Changing a nanobody against an AraC family regulator

The target is an AraC family transcriptional regulator from Flavobacterium, or possibly one domain of it.

Target sequence: MKLYLSYNFDKACRTILQEQLDKFNFKYTLEGPGIVHFADSMPMHDYKLLQEQLQHYGIEIVDNQKAIMVQKIKGAILAMLAEKDMPQIKISTYLAMQLNENYRTLSNVFNEVCHISIESFIIIQKIEKVKQLLVNESLSLTEISFLMNYSSVAHLSNQFKKITGFNPTVFQKVLQNKRALTNNIN

The binder is a 120-residue nanobody with three binding loops, CDR1 to CDR3.

Starting sequence: QVQLQESGGGLVQAGGSLRLSCAASGSISSDDDMGWYRQAPGKQRELVAAIASIGRPGYANSVKGRFTISRDNAANTVYLQMNSLKPEDTAVYYCNVGDFYDLDDPSNYWGQGTQVTVSS

Predicted complex (target, then binder):
Amino acid sequence: MKLYLSYNFDKACRTILQEQLDKFNFKYTLEGPGIVHFADSMPMHDYKLLQEQLQHYGIEIVDNQKAIMVQKIKGAILAMLAEKDMPQIKISTYLAMQLNENYRTLSNVFNEVCHISIESFIIIQKIEKVKQLLVNESLSLTEISFLMNYSSVAHLSNQFKKITGFNPTVFQKVLQNKRALTNNIN
Amino acid sequence: QVQLQESGGGLVQAGGSLRLSCAASGSISSDDDMGWYRQAPGKQRELVAAIASIGRPGYANSVKGRFTISRDNAANTVYLQMNSLKPEDTAVYYCNVGDFYDLDDPSNYWGQGTQVTVSS
Repeated sequence: MKLYLSYNFDKACRTILQEQLDKFNFKYTLEGPGIVHFADSMPMHDYKLLQEQLQHYGIEIVDNQKAIMVQKIKGAILAMLAEKDMPQIKISTYLAMQLNENYRTLSNVFNEVCHISIESFIIIQKIEKVKQLLVNESLSLTEISFLMNYSSVAHLSNQFKKITGFNPTVFQKVLQNKRALTNNIN
Repeated sequence: QVQLQESGGGLVQAGGSLRLSCAASGSISSDDDMGWYRQAPGKQRELVAAIASIGRPGYANSVKGRFTISRDNAANTVYLQMNSLKPEDTAVYYCNVGDFYDLDDPSNYWGQGTQVTVSS
């Protein structure tokens, strides 16, 4: 018997991170995806243990300024996409506001480190969110296009197909067929 | 070309409210965002709120839930309702219009600023 799985990577990674952090007596807060703020400085022994535990799950601590800036950019984008009422301003305006940096600087650092544009990263993340919403089956394609700030269902469909190779309707039917087979195989 | 005129600044007690206005004259591109930034002495400027010609506005985390930006397209005016003011909100507030790609670009349009002072 084969099981076909869909992941919520943000929730899974946050859960793992919290479980590993809770093994220590740290006072910490999660300031967004991939950002942990500790109230106190950490002894080197505890730092190395935490680093090893996180690395076991494929979580790496980022410690240079350009990589830290990229993590902040990615975090701001993921936070924007997670909002129920996503702002409808330019991405350059949004990121400049959230990170208090000129967008030109953010764009240059991101392209240097990631070798893709911020715009391409946003498209990839938007399509991943659309996939999650299609798996949920609670929203129509029209509702998803509105929620994700697409100009039309056609715009969403074209971008989805460009990234995944399927239009959203075909993708959803493939998922429904897989679920029907799983339910019948009990 | 665009000219911006800010008004509504002043002295207010902590917990109080102020409403800033920015009237724009001239042609504003429908693609340009309008917004408010602030600069306190010795600090970097901060973009606190922005709004497109239509749609939901955006806010910096430091003011989210306390500030509300709105736009009157017929009057070509943007407003900033500032509630629950704190001493750290003390700054010169500037209106801006543009794409915010490079805030240092001399082609961006800036107002003269209006002082907001919040006493403890």

The site spans a target loop from E83 to K90, a helical stretch including S92, T93 and M97, and the turn from N100 toward Y103 and R104. Numbering is sequential along each chain and follows no antibody scheme. Every structure and binding effect here comes from computation, not experiment. Each round alters the template, meaning the best design so far.

Round 1. The change is L to F at position 103 in CDR3, where leucine rests against target N102. Modelled with the target, the variant seems no different as a binder, so the template stays. Phenylalanine leans on target E101 and makes a backbone hydrogen bond to N102. A larger hydrophobe apparently offers this polar turn little.

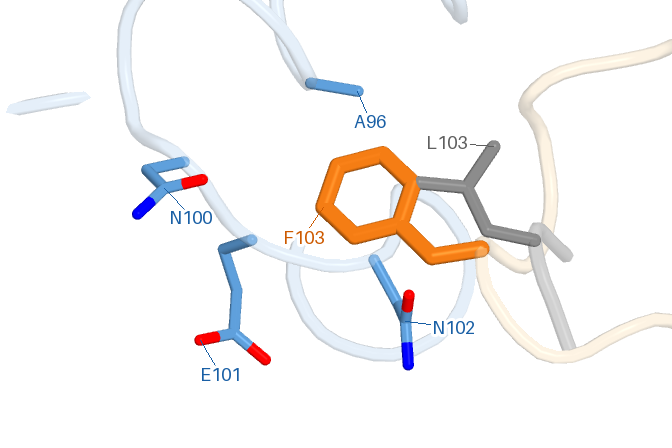
L to F at position 103 near target N100, E101 and N102, with the old side chain gray, the new one orange and target residues blue. Only one of the repeated predictions is pictured each time, with dashes for its possible hydrogen bonds; the text goes by what most predictions agree on, which may be fewer bonds.

Round 2. The same leucine beside target N102 is changed again, L to R at position 103. The predicted hold on the target is stronger, and this variant becomes the template. Arginine hydrogen-bonds to the side chain and backbone of target N100, while its own backbone bonds to N102. Binder D99 and D102 gain bonds to target T93 and N102. A long hydrogen-bond donor plausibly suits the turn.

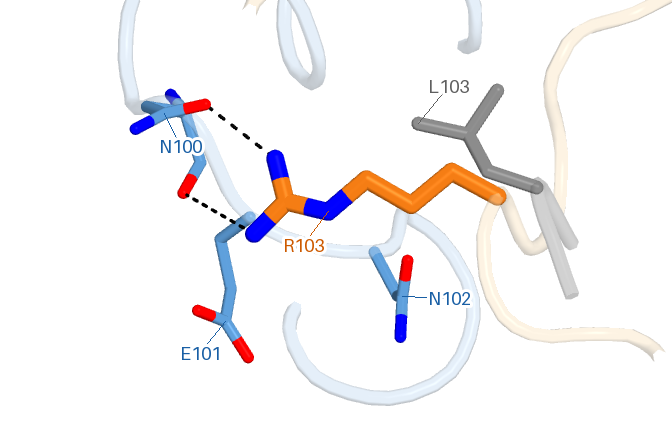
L to R at position 103, with target N100, E101 and N102.

Round 3. The change is D to W at position 32 in CDR1, where aspartate forms a salt bridge with target K90. The variant's computed binding underperforms the template, and it is dropped. Tryptophan finds no lasting contact, and binder D33, D99 and R103 each lose an interaction. Removing a negative charge beside the lysine is the likely cost.

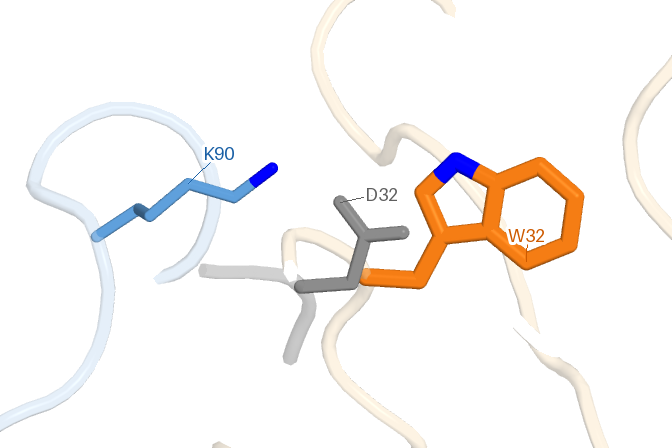
D to W at position 32, with target K90.

Round 4. Two changes come together, Y to R at position 59 in CDR2 and D to A at position 99 in CDR3. Y59 bonds through its backbone to target Q98, while D99 lies against target K90 and makes backbone bonds to S92 and T93. The pair shifts predicted binding very unfavorably and is discarded. The binder has no reliable placement, and this round cannot separate the two effects.

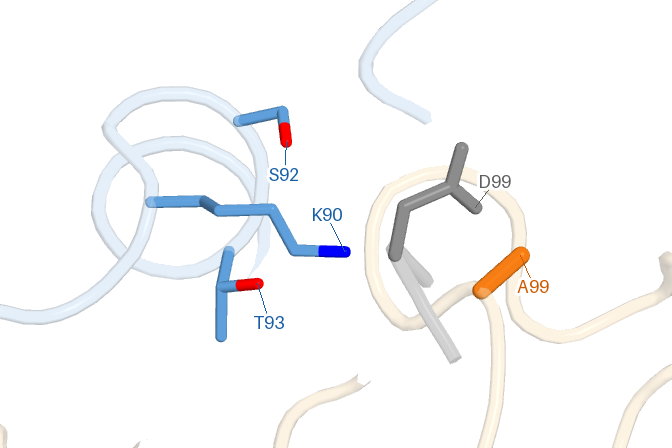
D to A at position 99, with target K90, S92 and T93.

Round 5. The change is R to S at position 56 in CDR2. Arginine lies along target D85 and Q88 and hydrogen-bonds with M86, Q88 and N149. Think of this as a predicted downgrade, so arginine stays. Serine keeps only the backbone-to-backbone bond with target Q88, and CDR3 loses several bonds. It is probably too short to span this loop.

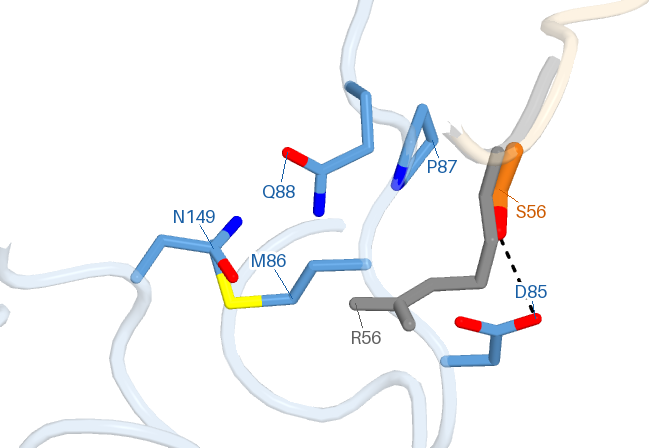
R to S at position 56, with target D85, M86, Q88 and N149.

Round 6. The changes are D to S at position 33 in CDR1 and G to Y at position 98 in CDR3. D33 touches target I89 and hydrogen-bonds to T93 and the K90 backbone, whereas G98 has no stable contact. The modelled variant seems a far weaker binder and is set aside. Its position on the target is uncertain. Lost hydrogen bonding, crowding by tyrosine, or both could be responsible.

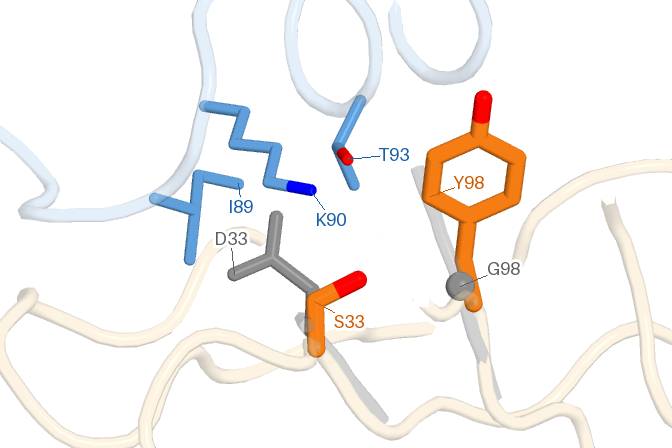
D to S at position 33 and G to Y at position 98, overlaid on the earlier pose near target I89, K90 and T93.

Round 7. The change is Y to F at position 101 in CDR3. Tyrosine rests against target Y103 and R104 and pairs backbones with both. The predicted hold is weaker, and the template stands. Phenylalanine only grazes target N102, and binder D104 loses its bond to that residue. The contacts do not explain why removing a hydroxyl disrupts so much.

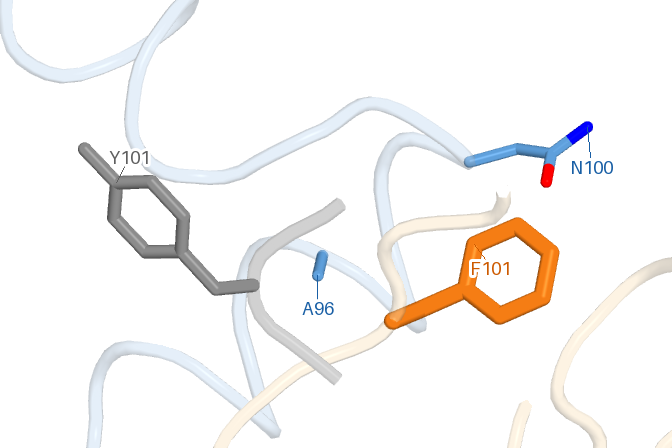
Y to F at position 101, with the old binder overlaid on the new pose near target A96 and N100.

Round 8. The changes are S to R at position 53 in CDR2 and R to I at position 103. S53 has no persistent contact, while R103 bonds to target N100 and N102. Computed binding parallels the template, which is retained. R53 also finds no partner, and isoleucine keeps the backbone bond to target N102 but loses N100. Arginine at 103 may therefore be dispensable, though the other change could mask a cost.

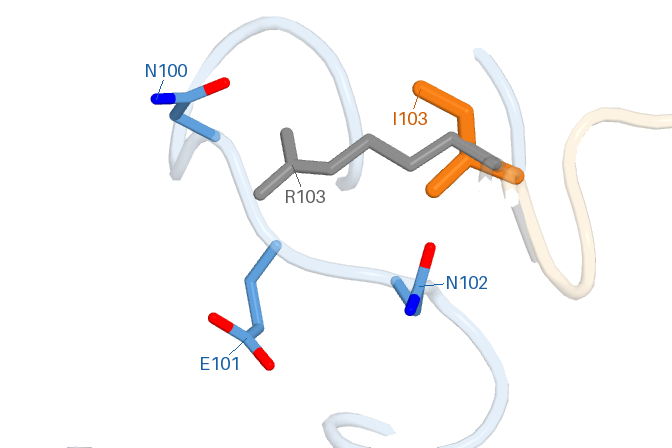
R to I at position 103, with target N100, E101 and N102.

Round 9. The changes are I to G at position 51 in CDR2 and D to W at position 104 in CDR3. I51 brushes target I89, and D104 hydrogen-bonds to target N102. Together they shift predicted binding sharply for the worse, and neither is kept. No dependable complex emerges. Glycine might loosen CDR2, or tryptophan might crowd the polar turn.

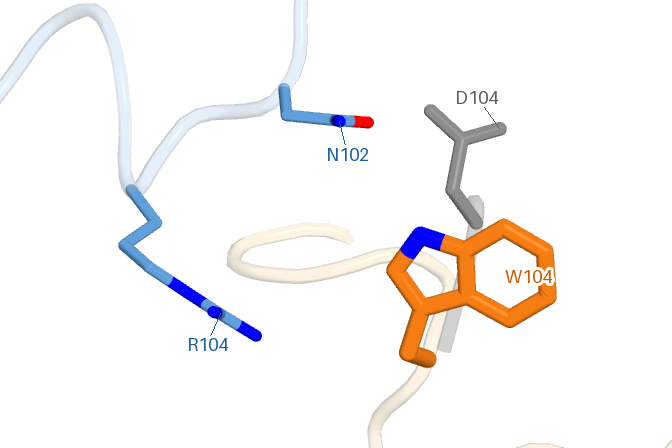
D to W at position 104, overlaid on the earlier pose near target N102 and R104.

Round 10. The change is I to P at position 51, where isoleucine has only light contact with target I89. Count this as a large predicted downgrade, leaving the template intact. The model cannot place the binder with confidence. Since so little contact is at stake, isoleucine probably supports the shape of CDR2, which neither proline nor glycine may preserve.

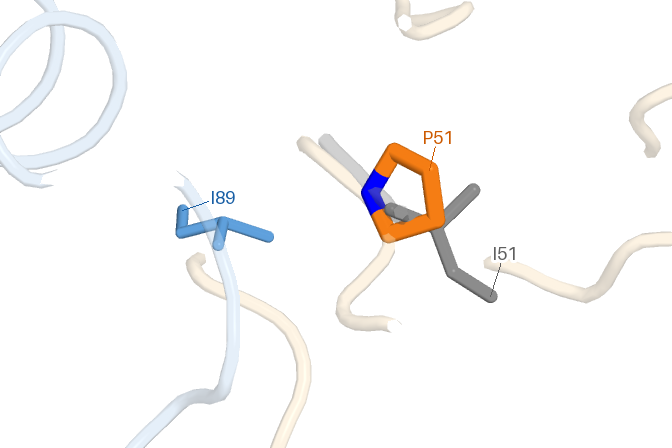
I to P at position 51, overlaid on the earlier pose near target I89.

Round 11. The change is Y to K at position 59, whose backbone bonds to target Q98. In the model, the variant appears a much weaker binder and is dropped, with no trustworthy pose. Lysine could make the same backbone bond, so the lost ring or added positive charge is the likelier cause. Either would also fit the arginine in round 4.

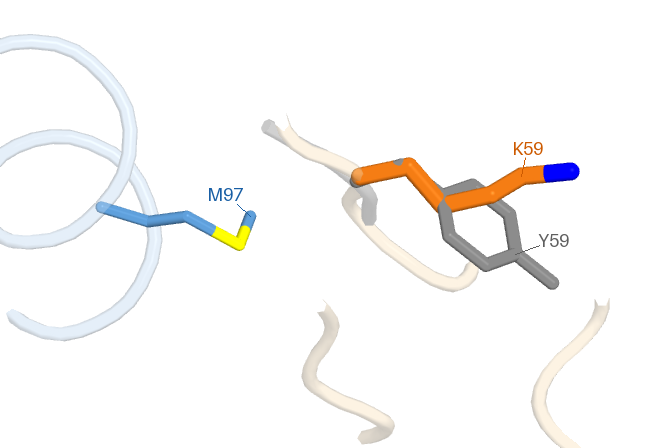
Y to K at position 59, overlaid on the earlier pose near target M97.

Round 12. The change is D to E at position 33. Aspartate sits against target I89 and T93, bonding to T93 and the K90 backbone. The predicted hold is stronger, making this the template. Glutamate keeps both bonds and now lies against K90, although binder D99 and R103 each lose a bond. The extra methylene may let the acid reach its partners more comfortably.

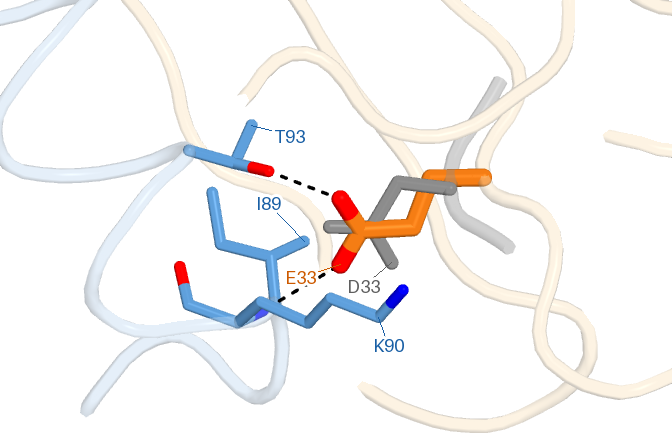
D to E at position 33, with target I89, K90 and T93.

Round 13. The change is G to M at position 58 in CDR2, where glycine skims target P87, I89 and M97. Computed binding falls far below the template, so glycine remains. The variant has no convincing placement, probably because this close approach leaves no room for a long side chain.

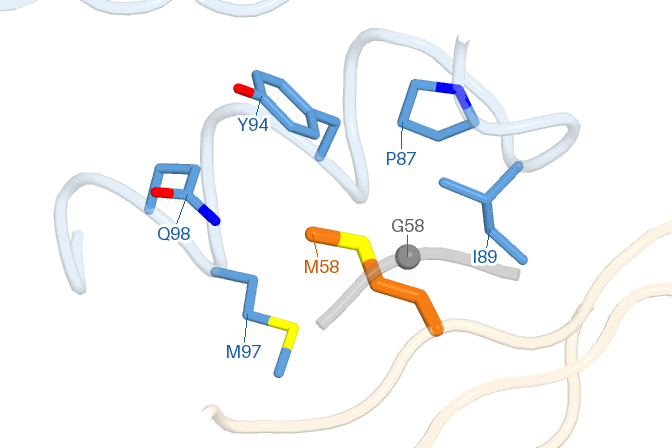
G to M at position 58, with target P87, I89, Y94 and M97.

Round 14. The change is E to R at position 33, where glutamate nestles against target K90 and T93 and bonds to both. It shifts predicted binding very unfavorably and is not kept. The pose becomes unreliable. Arginine cannot accept hydrogen bonds as the acid does, and target K90 probably repels it.

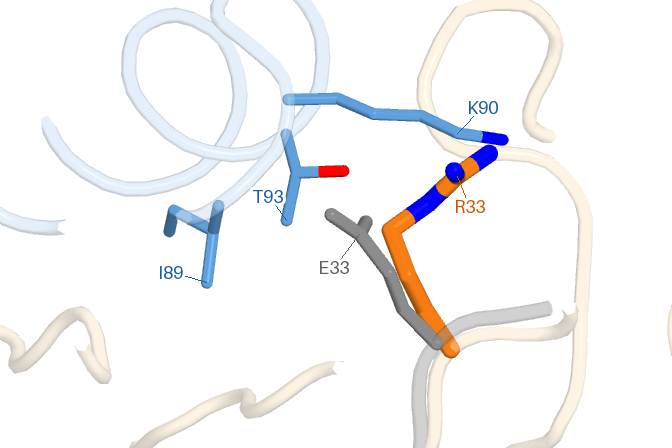
E to R at position 33, overlaid on the earlier pose near target I89, K90 and T93.

Round 15. The change is D to E at position 31 in CDR1, whose backbone bonds to target K90. Think of it as roughly neutral for predicted binding, so the template stays. Glutamate only brushes K90, while binder R103 regains its bond to the target N100 backbone. The acid's length seems to matter little here.

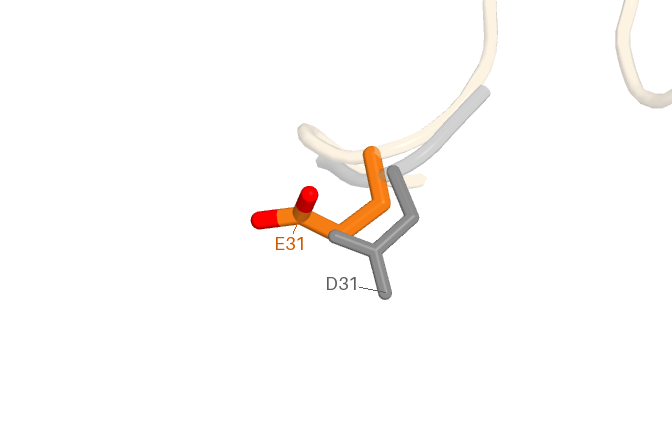
D to E at position 31, with no target residue close enough to draw.

Round 16. The changes are A to P at position 52 in CDR2 and Y to D at position 101. A52 grazes target Q88 and I89, while Y101 rests on target Y103 and R104 and pairs backbones with Y103. The modelled variant seems a stronger binder, and both changes enter the template. Proline settles against target I89, and aspartate touches target S92 while keeping the backbone pairing. Binder D99 gains a salt bridge with target K90 and R103 again bonds to the N100 backbone, but D31 loses its bond. Proline may stiffen CDR2 and aspartate may suit the basic surroundings, but neither can be credited alone.

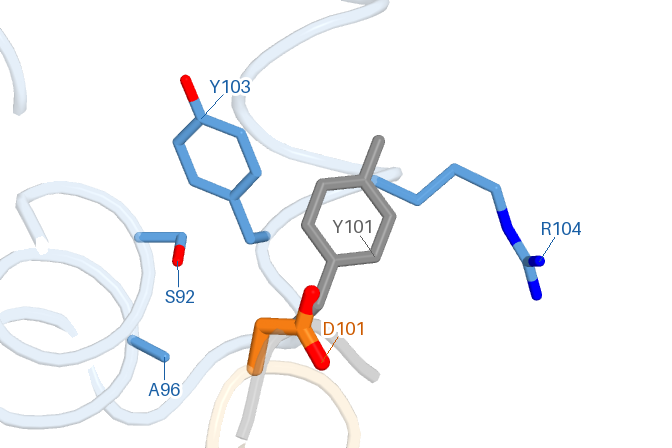
Y to D at position 101, with target S92, A96, Y103 and R104.

Round 17. The change is E to D at position 33, where glutamate contacts target I89, K90 and T93 and bonds to the latter two. The predicted hold is weaker, so glutamate stays. Aspartate just reaches K90 and T93, and new bonds from binder D101 to target S92 and T93 apparently do not compensate. As in round 12, reach seems to matter.

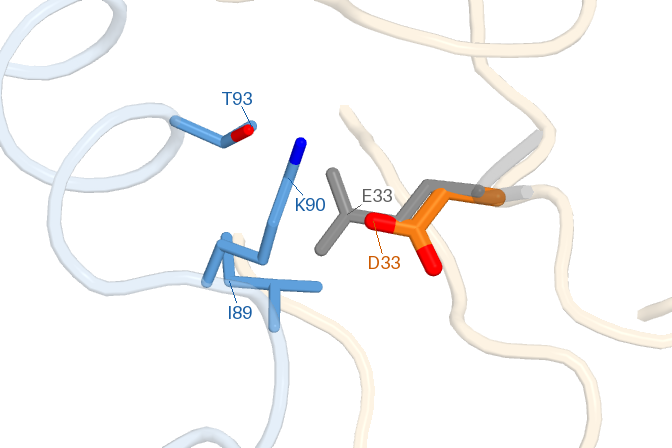
E to D at position 33, with target I89, K90 and T93.

Round 18. The changes are G to E at position 55 and P to V at position 57, both in CDR2. G55 lightly touches target Q88, and P57 skims target P87 and I89. Computed binding badly underperforms the template, and both are discarded. No well-defined complex results. Either change might distort the loop that presents binder R56.

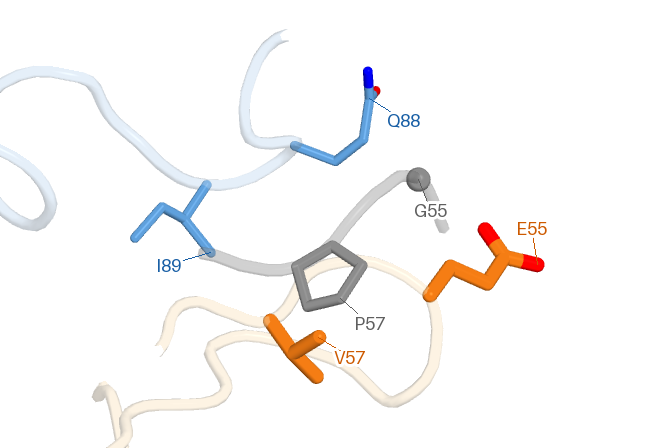
G to E at position 55 and P to V at position 57, with target Q88 and I89.

The best design comes from round 16 and carries E33, P52, D101 and R103. It is predicted to bind far better than the start, with a confidently modelled interface.

Final sequence: QVQLQESGGGLVQAGGSLRLSCAASGSISSDDEMGWYRQAPGKQRELVAAIPSIGRPGYANSVKGRFTISRDNAANTVYLQMNSLKPEDTAVYYCNVGDFDDRDDPSNYWGQGTQVTVSS

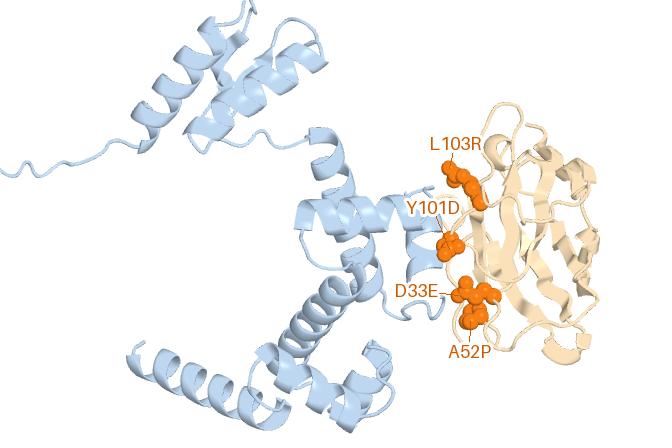
The final complex, with the target pale blue, the binder pale orange and side chains that differ from the start as orange spheres.

The predictions favor acidic binder residues around target K90 and T93, especially glutamate at 33, with aspartates retained at 32 and 99. In CDR2 they favor a long arginine at 56 along the target loop, small A50 and P52 against target I89, and an intact I51, G58 and Y59. In CDR3 they favor polar side chains: D101, selected together with P52, D102 and D104 at target N102, and R103 reaching target N100, although isoleucine is tolerated there alongside R53. The binder framework adds L47 and A60 against target M97, N61 bonding to Q98, and K64 pairing with E83, all untested.

The predictions argue against positive charge at binder positions 33 and 59, tryptophan at 32, bulk at 58, proline at 51, phenylalanine at 101, and shortening the side chains at 33 or 56.